Mutating a nanobody against a HesB-like selenoprotein

The target was a HesB-like selenoprotein from Clostridium: MSFMQVSDEAYEEFKSFLVNTNMQDFNLRITYLGRNCKEVTFNLDYGVKGDNDVSEQVKDITFIIDKEALEEFEGFTILSNNENKGQGLELKAVKVPESPCTVCPGC

The starting nanobody, numbered sequentially rather than by an antibody scheme, was: EVQLVESGGGVVQPGGSLRLSCAASGFTFPPLFMYWYRQAAGIERELIASISSGGSTKYVDSVKGRFTISRDNSENTMYLQMNSLRAEDTGLYYCAAIAARGNGFYIEPRYWGQGTLVTVSS

Structure prediction before any mutation:
């Protein structure tokens, strides 16, 4: 099952970004960095698939994510600038699980 | 507030070296990616080097082997060591950053410094 949601427009914008940074290796890992009570943080970096990973190829780009992170976030969407209402090219998790933290200091 | 402040620019002879710094402050998490761009007169700003929070680096061909990008996440500072400078390297050098937001991040840089001028001339 596909875990990356990337329209043709979003792909073209993302690919243009990669080319403009002189990237010739299109193997990219999404890494979970951490969270607070409201939001989660991810990284995108160059990577290689290991035994605990899944990958998906979107045309000539390979996305890699750890199996546990995929189960938790259910996938990722890349939004083109137009799809993101002019806010720019953005990567977002499909689902953010509710935090085990039930206290919101300063709310 | 989020700030990026470049320093280290100056005038240097061809073949010389300079080290630029970019101090980042006000970020909740260290920036995911940091970048050096440069802008020569009459030309659009161009990306020259990038570094991830994990230390992975990329360079455009015109600076490979001459420039080295690095960062110190504990001090939230990025560096650009520029060696074997050429007249073509003259320009305004900007640092830029991508940082996390919400349940994702913008892929293109959203935070920019003011620039530091590098002039390579005899």
């Amino acid at each position: 099952m596909s875990f990356m949601q990337v329209s043709d427009e979003a792909y073209e914008e993302f690919k243009s970004f990669l080319v403009n940074t002189n990237m010739q290796d299109f193997n990219l890992r999404i890494t979970y960095l951490g969270r607070n009570c409201k939001e989660v943080t991810f990284n995108l970096d160059y990577g290689v698939k290991g035994d605990n990973d899944v990958s998906e190829q979107v045309k000539d780009i390979t996305f890699i994510i750890d199996k546990e992170a995929l189960e938790e976030f259910e996938g990722f969407t890349i939004l083109s600038n137009n799809e993101n209402k002019g806010q720019g090219l953005e990567l977002k998790a499909v689902k953010v699980p509710e935090s085990p933290c039930t206290v919101c200091p300063g709310c | 507030e989020v700030q990026l402040v470049e320093s280290g620019g100056g005038v240097v002879q061809p073949g010389g070296s300079l080290r630029l710094s970019c101090a980042a402050s006000g970020f909740t998490f260290p920036p995911l990616f940091m970048y050096w761009y440069r802008q020569a007169a009459g030309i659009e700003r161009e990306l020259i080097a990038s570094i991830s929070s994990g230390g992975s680096t990329k360079y455009v061909d015109s600076v490979k082997g001459r420039f080295t990008i690095s960062r110190d996440n504990s001090e939230n500072t990025m560096y650009l060591q520029m060696n074997s400078l050429r007249a073509e390297d003259t320009g305004l050098y900007y640092c830029a950053a991508i940082a996390a937001r919400g349940n994702g991040f913008y892929i293109e840089p959203r935070y920019w410094g003011q620039g530091t001028l590098v002039t390579v001339s005899s």

All structures and changes in binding described here were computer predictions, not measurements.

The first mutant, G104Y in the nanobody's CDR3 loop, had lower predicted affinity than the starting design. The glycine had only grazed target V40, F42, L91 and K92, and with tyrosine the nanobody could not be placed reliably. This spot may need glycine's small size or flexible backbone.

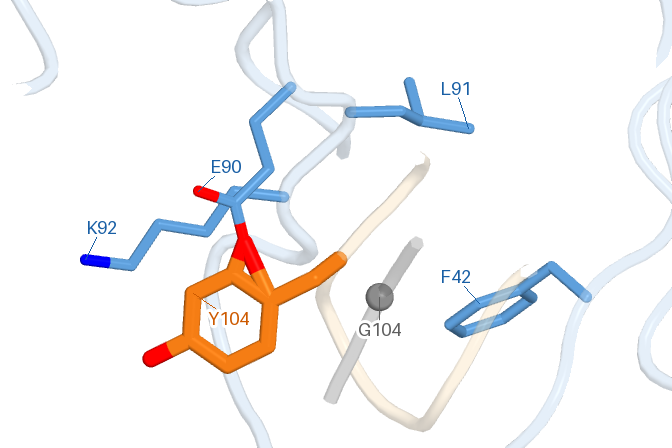
G104Y, with the old residue in gray, the new one in orange, and target F42, E90, L91 and K92 in blue. Throughout, dashed lines are the polar contacts of just the one model drawn; the text counts only contacts that most of the models share.

Pairing F29M in CDR1 with Y106R in CDR3 lowered predicted affinity. F29 had brushed target T41, while Y106 had rested against target Q87 and E90. Both aromatic rings went at once and the modelled complex was uncertain, so neither mutation could be blamed alone.

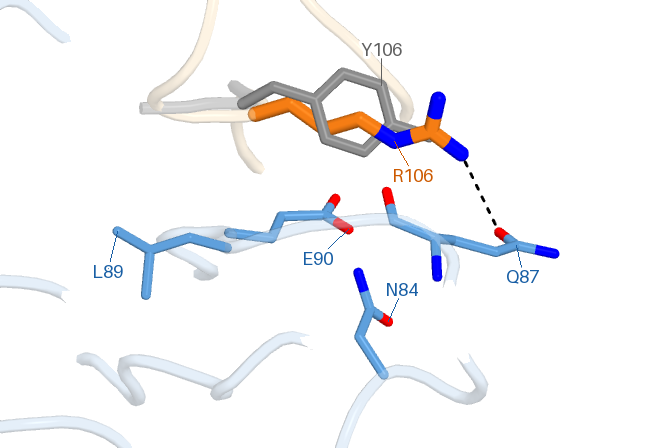
Y106R beside target N84, Q87, L89 and E90.

With F105Y and R110S, both in CDR3, predicted affinity fell. F105 had lain against target L44 and L91, and R110 had hydrogen-bonded to the backbone of target Q87. No dependable pose emerged, but a hydroxyl among leucines or the shorter reach of serine could have been costly.

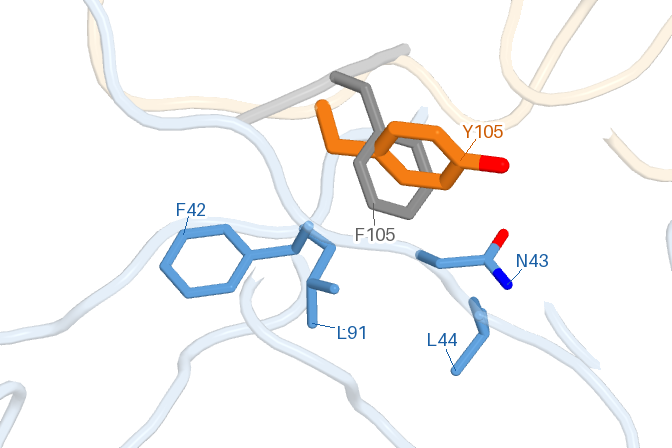
F105Y near target F42, N43, L44 and L91.

E108I in CDR3 gave lower predicted affinity. The glutamate had made only glancing contact with target F17 and L89. Isoleucine might seem to suit those hydrophobic neighbors, yet the binding arrangement became uncertain, and the contacts did not explain why.

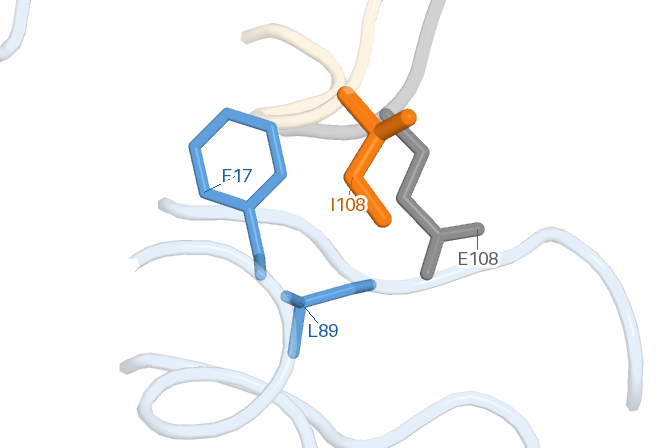
E108I with target F17 and L89.

The CDR3 double mutant G102Y and I107R came out lower in predicted affinity, with no reliable pose. The backbone of G102 had hydrogen-bonded to target E39 and V40, and I107 had nestled among target F14, F17, L89, E90 and L91. A charge in that largely oily patch was a plausible problem, as was bulk in place of glycine.

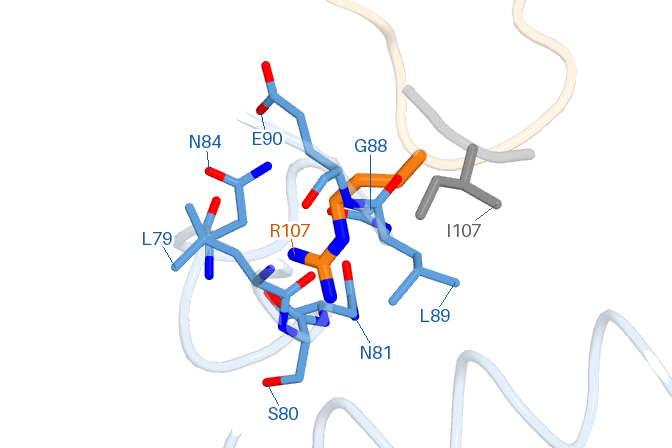
I107R laid onto the earlier design's pose, near target residues including N84, G88, L89 and E90.

Predicted affinity dropped when N103Y and Y106G were combined in CDR3. N103 had touched target V96 and shared a backbone hydrogen bond with target A93, while Y106 had covered target Q87 and E90. The mutant's placement was unclear; crowding at 103 or lost packing at 106 may have unsettled the loop.

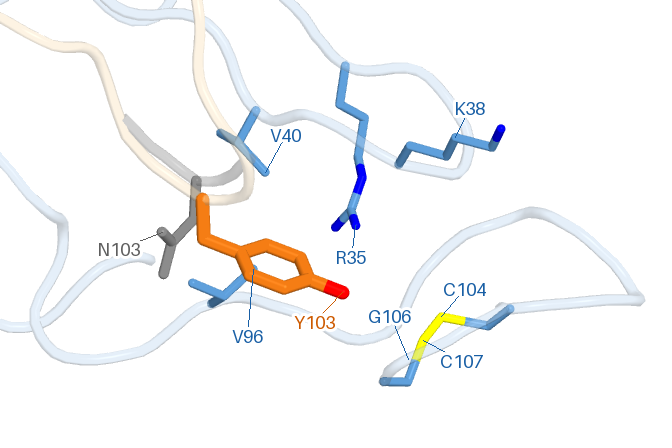
N103Y among target residues including R35, K38, V40 and V96.

In CDR2, S56A and Y59F together left predicted affinity about the same. Alanine sat against target Y46 as serine had, and position 59 kept its backbone hydrogen bond to target N22, so neither hydroxyl seemed necessary. New contacts elsewhere, including nanobody F29 against target R35, brought no clear benefit, and the mutations were not kept.

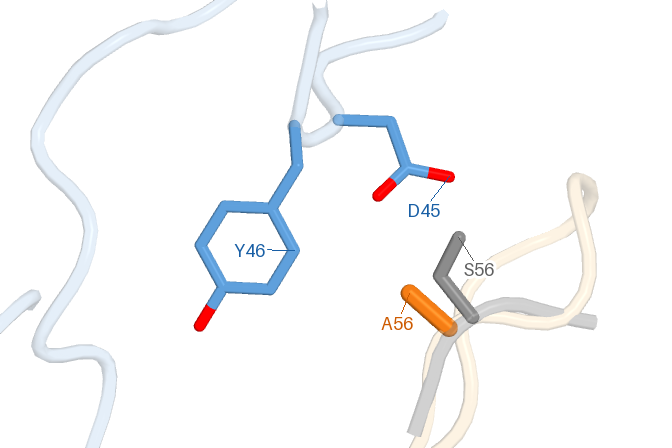
S56A next to target D45 and Y46.

G54N in CDR2 made little difference to predicted affinity and was set aside. A faint contact with target D45 gave way to a faint one with target N43, suggesting that the added amide found little to hold.

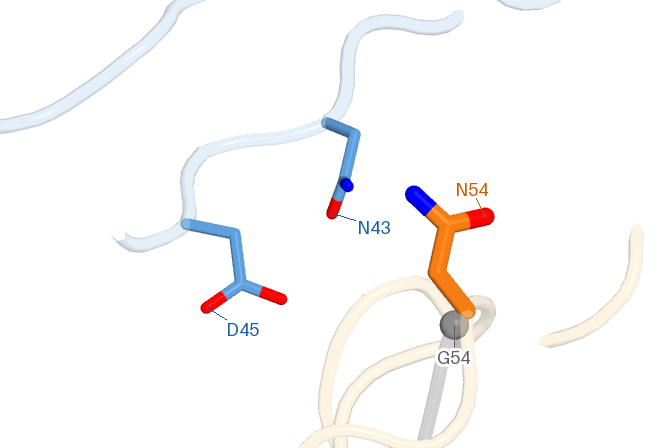
G54N near target N43 and D45.

The mutant carrying S56E in CDR2 and R101W in CDR3 had lower predicted affinity. S56 had leaned on target Y46, and R101 had formed a salt bridge with target E90. Losing that charge pair, or adding an acid near target D45, could have hurt, though the complex was too uncertain to tell.

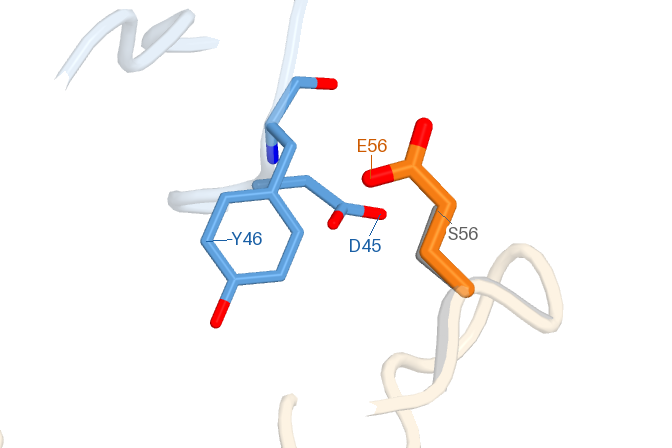
S56E laid onto the earlier design's pose, beside target D45 and Y46.

Predicted affinity held roughly steady with S52L in CDR2. A hydrogen bond to target D45 was exchanged for packing against the same residue, apparently an even trade. The starting nanobody remained the best design so far.

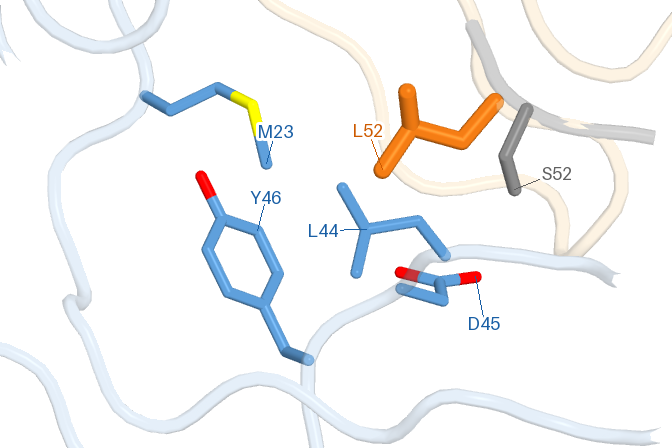
S52L with target M23, L44, D45 and Y46.

F105I in CDR3 raised predicted affinity and was carried forward. Phenylalanine had contacted target L44 and L91; isoleucine met target F42, N43 and L91 and preserved the backbone hydrogen bond to L91. Nanobody F33 also gained contact with target D45, and nanobody P109 with target F17. The smaller, branched side chain may have let the surfaces settle closer together.

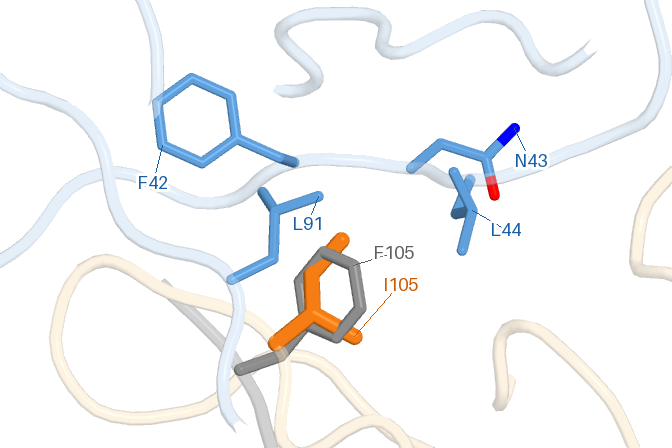
F105I against target F42, N43, L44 and L91.

Adding K58N in CDR2 took predicted affinity higher, making F105I plus K58N the best design so far. Lysine had lain along target Y46, whereas asparagine hydrogen-bonded to the backbone of target N22 and rested on target Q24. A short, neutral amide seemed well suited to this polar target loop.

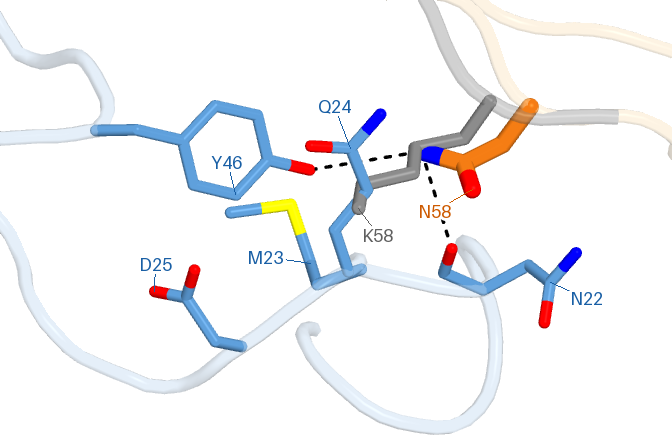
K58N beside target N22, M23, Q24, D25 and Y46.

With I105L in CDR3, predicted affinity was much lower. In the best design so far, isoleucine pressed against target F42 and L44. Leucine packed against target L91 instead, while retaining the backbone bond to it. Despite new contacts elsewhere, hydrogen bonds from nanobody N58 to target N22 and from nanobody N103 to target V40 disappeared. Since these side chains are isomers, their branching probably mattered.

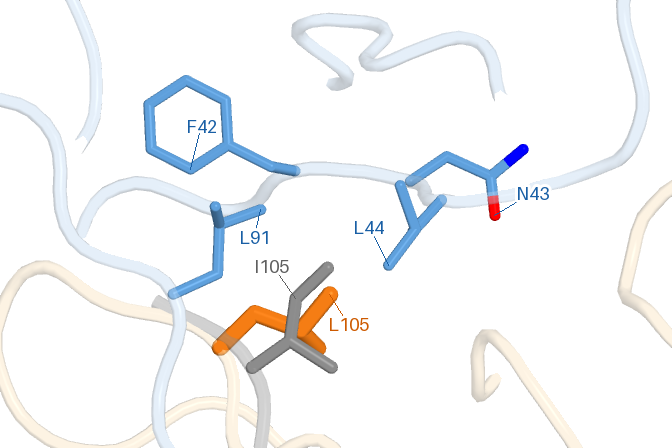
I105L with target F42, N43, L44 and L91.

The same swap two residues along, I107L, left predicted affinity essentially unchanged and was not adopted. Leucine lost contact with target E90 but retained target F14, F17, L89 and L91, along with the backbone bond to L89. This hydrophobic patch appeared to accept either shape.

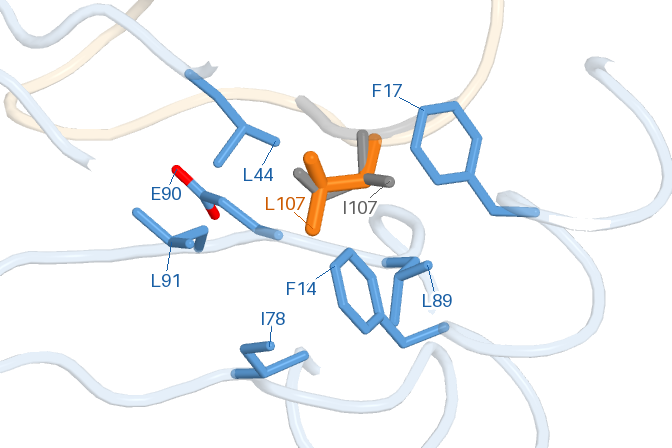
I107L among target residues including F14, F17, L89 and L91.

N58Y in CDR2 sent predicted affinity far lower and left no trustworthy pose. The large ring presumably could not reproduce asparagine's hydrogen bond to the target N22 backbone or its fit against target Q24.

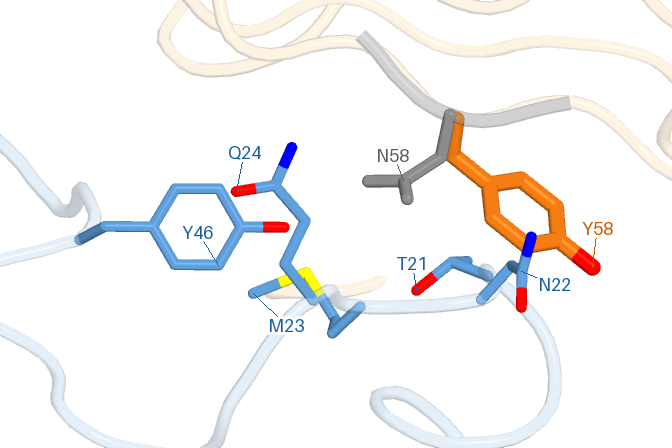
N58Y laid onto the earlier design's pose, near target T21, N22, M23, Q24 and Y46.

Combining G102H and I107F in CDR3 lowered predicted affinity sharply. Locally, little was lost: H102 kept the backbone bond to target E39, and F107 added target L44 to the existing contacts. Farther away, nanobody F33 lost target D45, and nanobody N58 lost its bond to target N22. One or both larger side chains may have shifted the nanobody's seating.

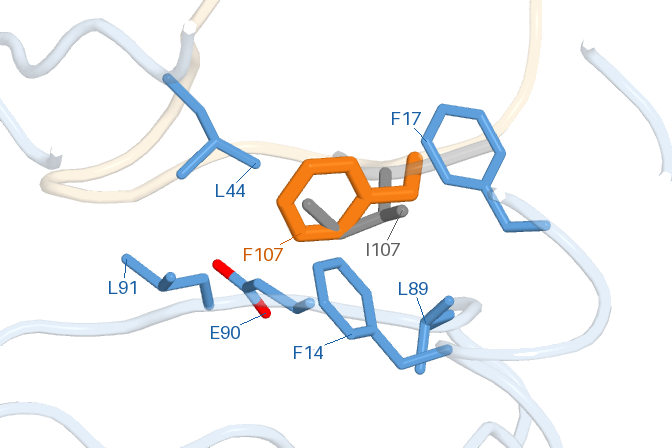
I107F with target F14, F17, L44, L89, E90 and L91.

Predicted affinity was far lower for F33I in CDR1 with E108D in CDR3. The F33 ring had spanned target M23, D45 and Y46, but isoleucine merely skimmed target L44. Nearby, nanobody L32 and Y35 lost their contacts with target N43 and T21, respectively. D108 engaged target F17 more fully than glutamate had, so the missing ring was the likelier cause, although neither mutation was tried alone.

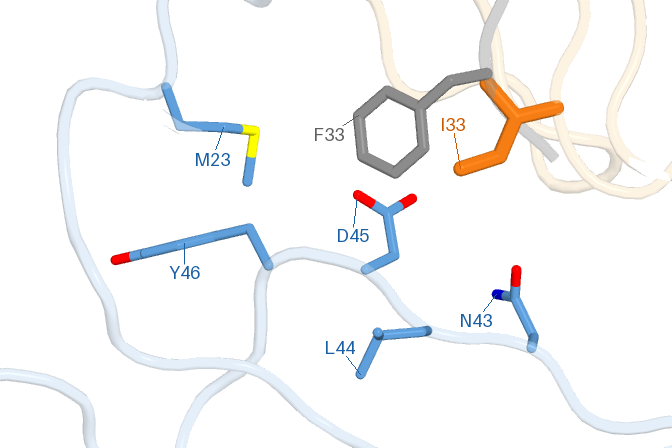
F33I near target M23, N43, L44, D45 and Y46.

Y106R and I107L together in CDR3 gave much higher predicted affinity, and both were kept. Where tyrosine had rested on target E90, arginine hydrogen-bonded to the backbone of target Q87, a bond that nanobody R110 gave up. L107 stayed against target F14, F17 and L89, while nanobody I105 picked up target L91. Nanobody E108 gained packing against target F17 and a backbone hydrogen bond with target L89.

Because I107L alone had been neutral, the gain pointed to arginine, whose long side chain can reach backbone carbonyls, perhaps with help from leucine. Y106R had also appeared alongside F29M in a mutant with lower predicted affinity, so its benefit may depend on the surrounding sequence.

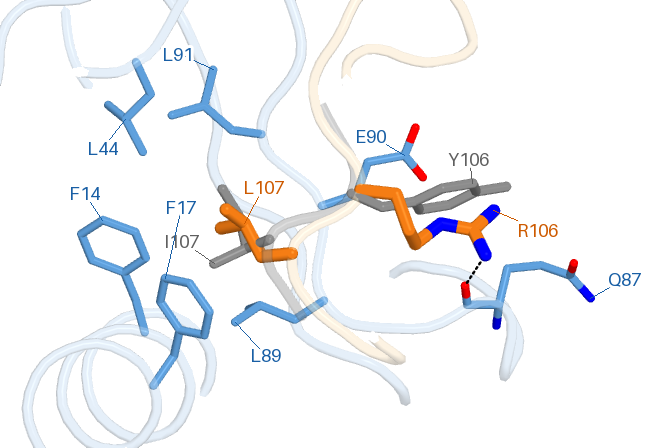
Y106R and I107L with target residues including F14, F17, Q87, L89 and E90.

The best design overall carried K58N, F105I, Y106R and I107L, with a confidently modelled interface and far higher predicted affinity than the start. Its sequence was: EVQLVESGGGVVQPGGSLRLSCAASGFTFPPLFMYWYRQAAGIERELIASISSGGSTNYVDSVKGRFTISRDNSENTMYLQMNSLRAEDTGLYYCAAIAARGNGIRLEPRYWGQGTLVTVSS

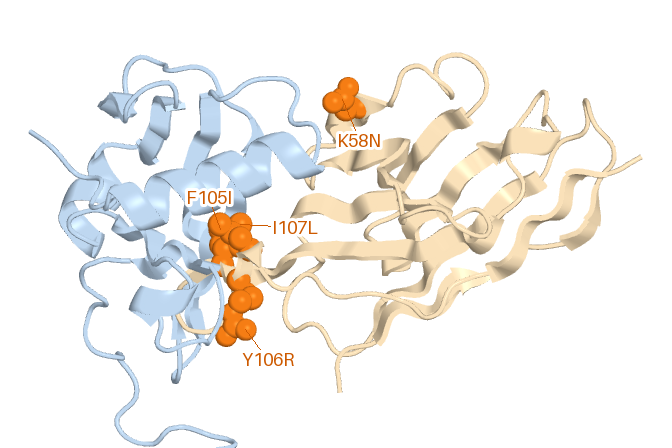
The final complex, with the target in pale blue, the nanobody in pale orange and the mutated side chains as orange spheres.

Against this target, the predictions favored a CDR3 that paired its backbone with the strand holding target L89, L91 and A93, and laid aliphatic side chains on the hydrophobic surface beside it. In the nanobody, that meant isoleucine at 105 against target F42, L44 and L91, and leucine or isoleucine at 107 against target F14, F17 and L89. Arginine at 106, alongside leucine at 107, supplied a hydrogen bond to target Q87. Outside CDR3, the predictions favored a short amide at 58 for the target N22 backbone and probably an aromatic ring at 33, while positions 52, 54, 56 and 59 tolerated some substitutions without gain.

The predictions disfavored leucine at nanobody position 105, tyrosine at 58 or 104, and isoleucine at 108. Less certainly, since the mutations came in pairs, they also argued against bulky residues at 102 and 103 and a charged or aromatic residue at 107.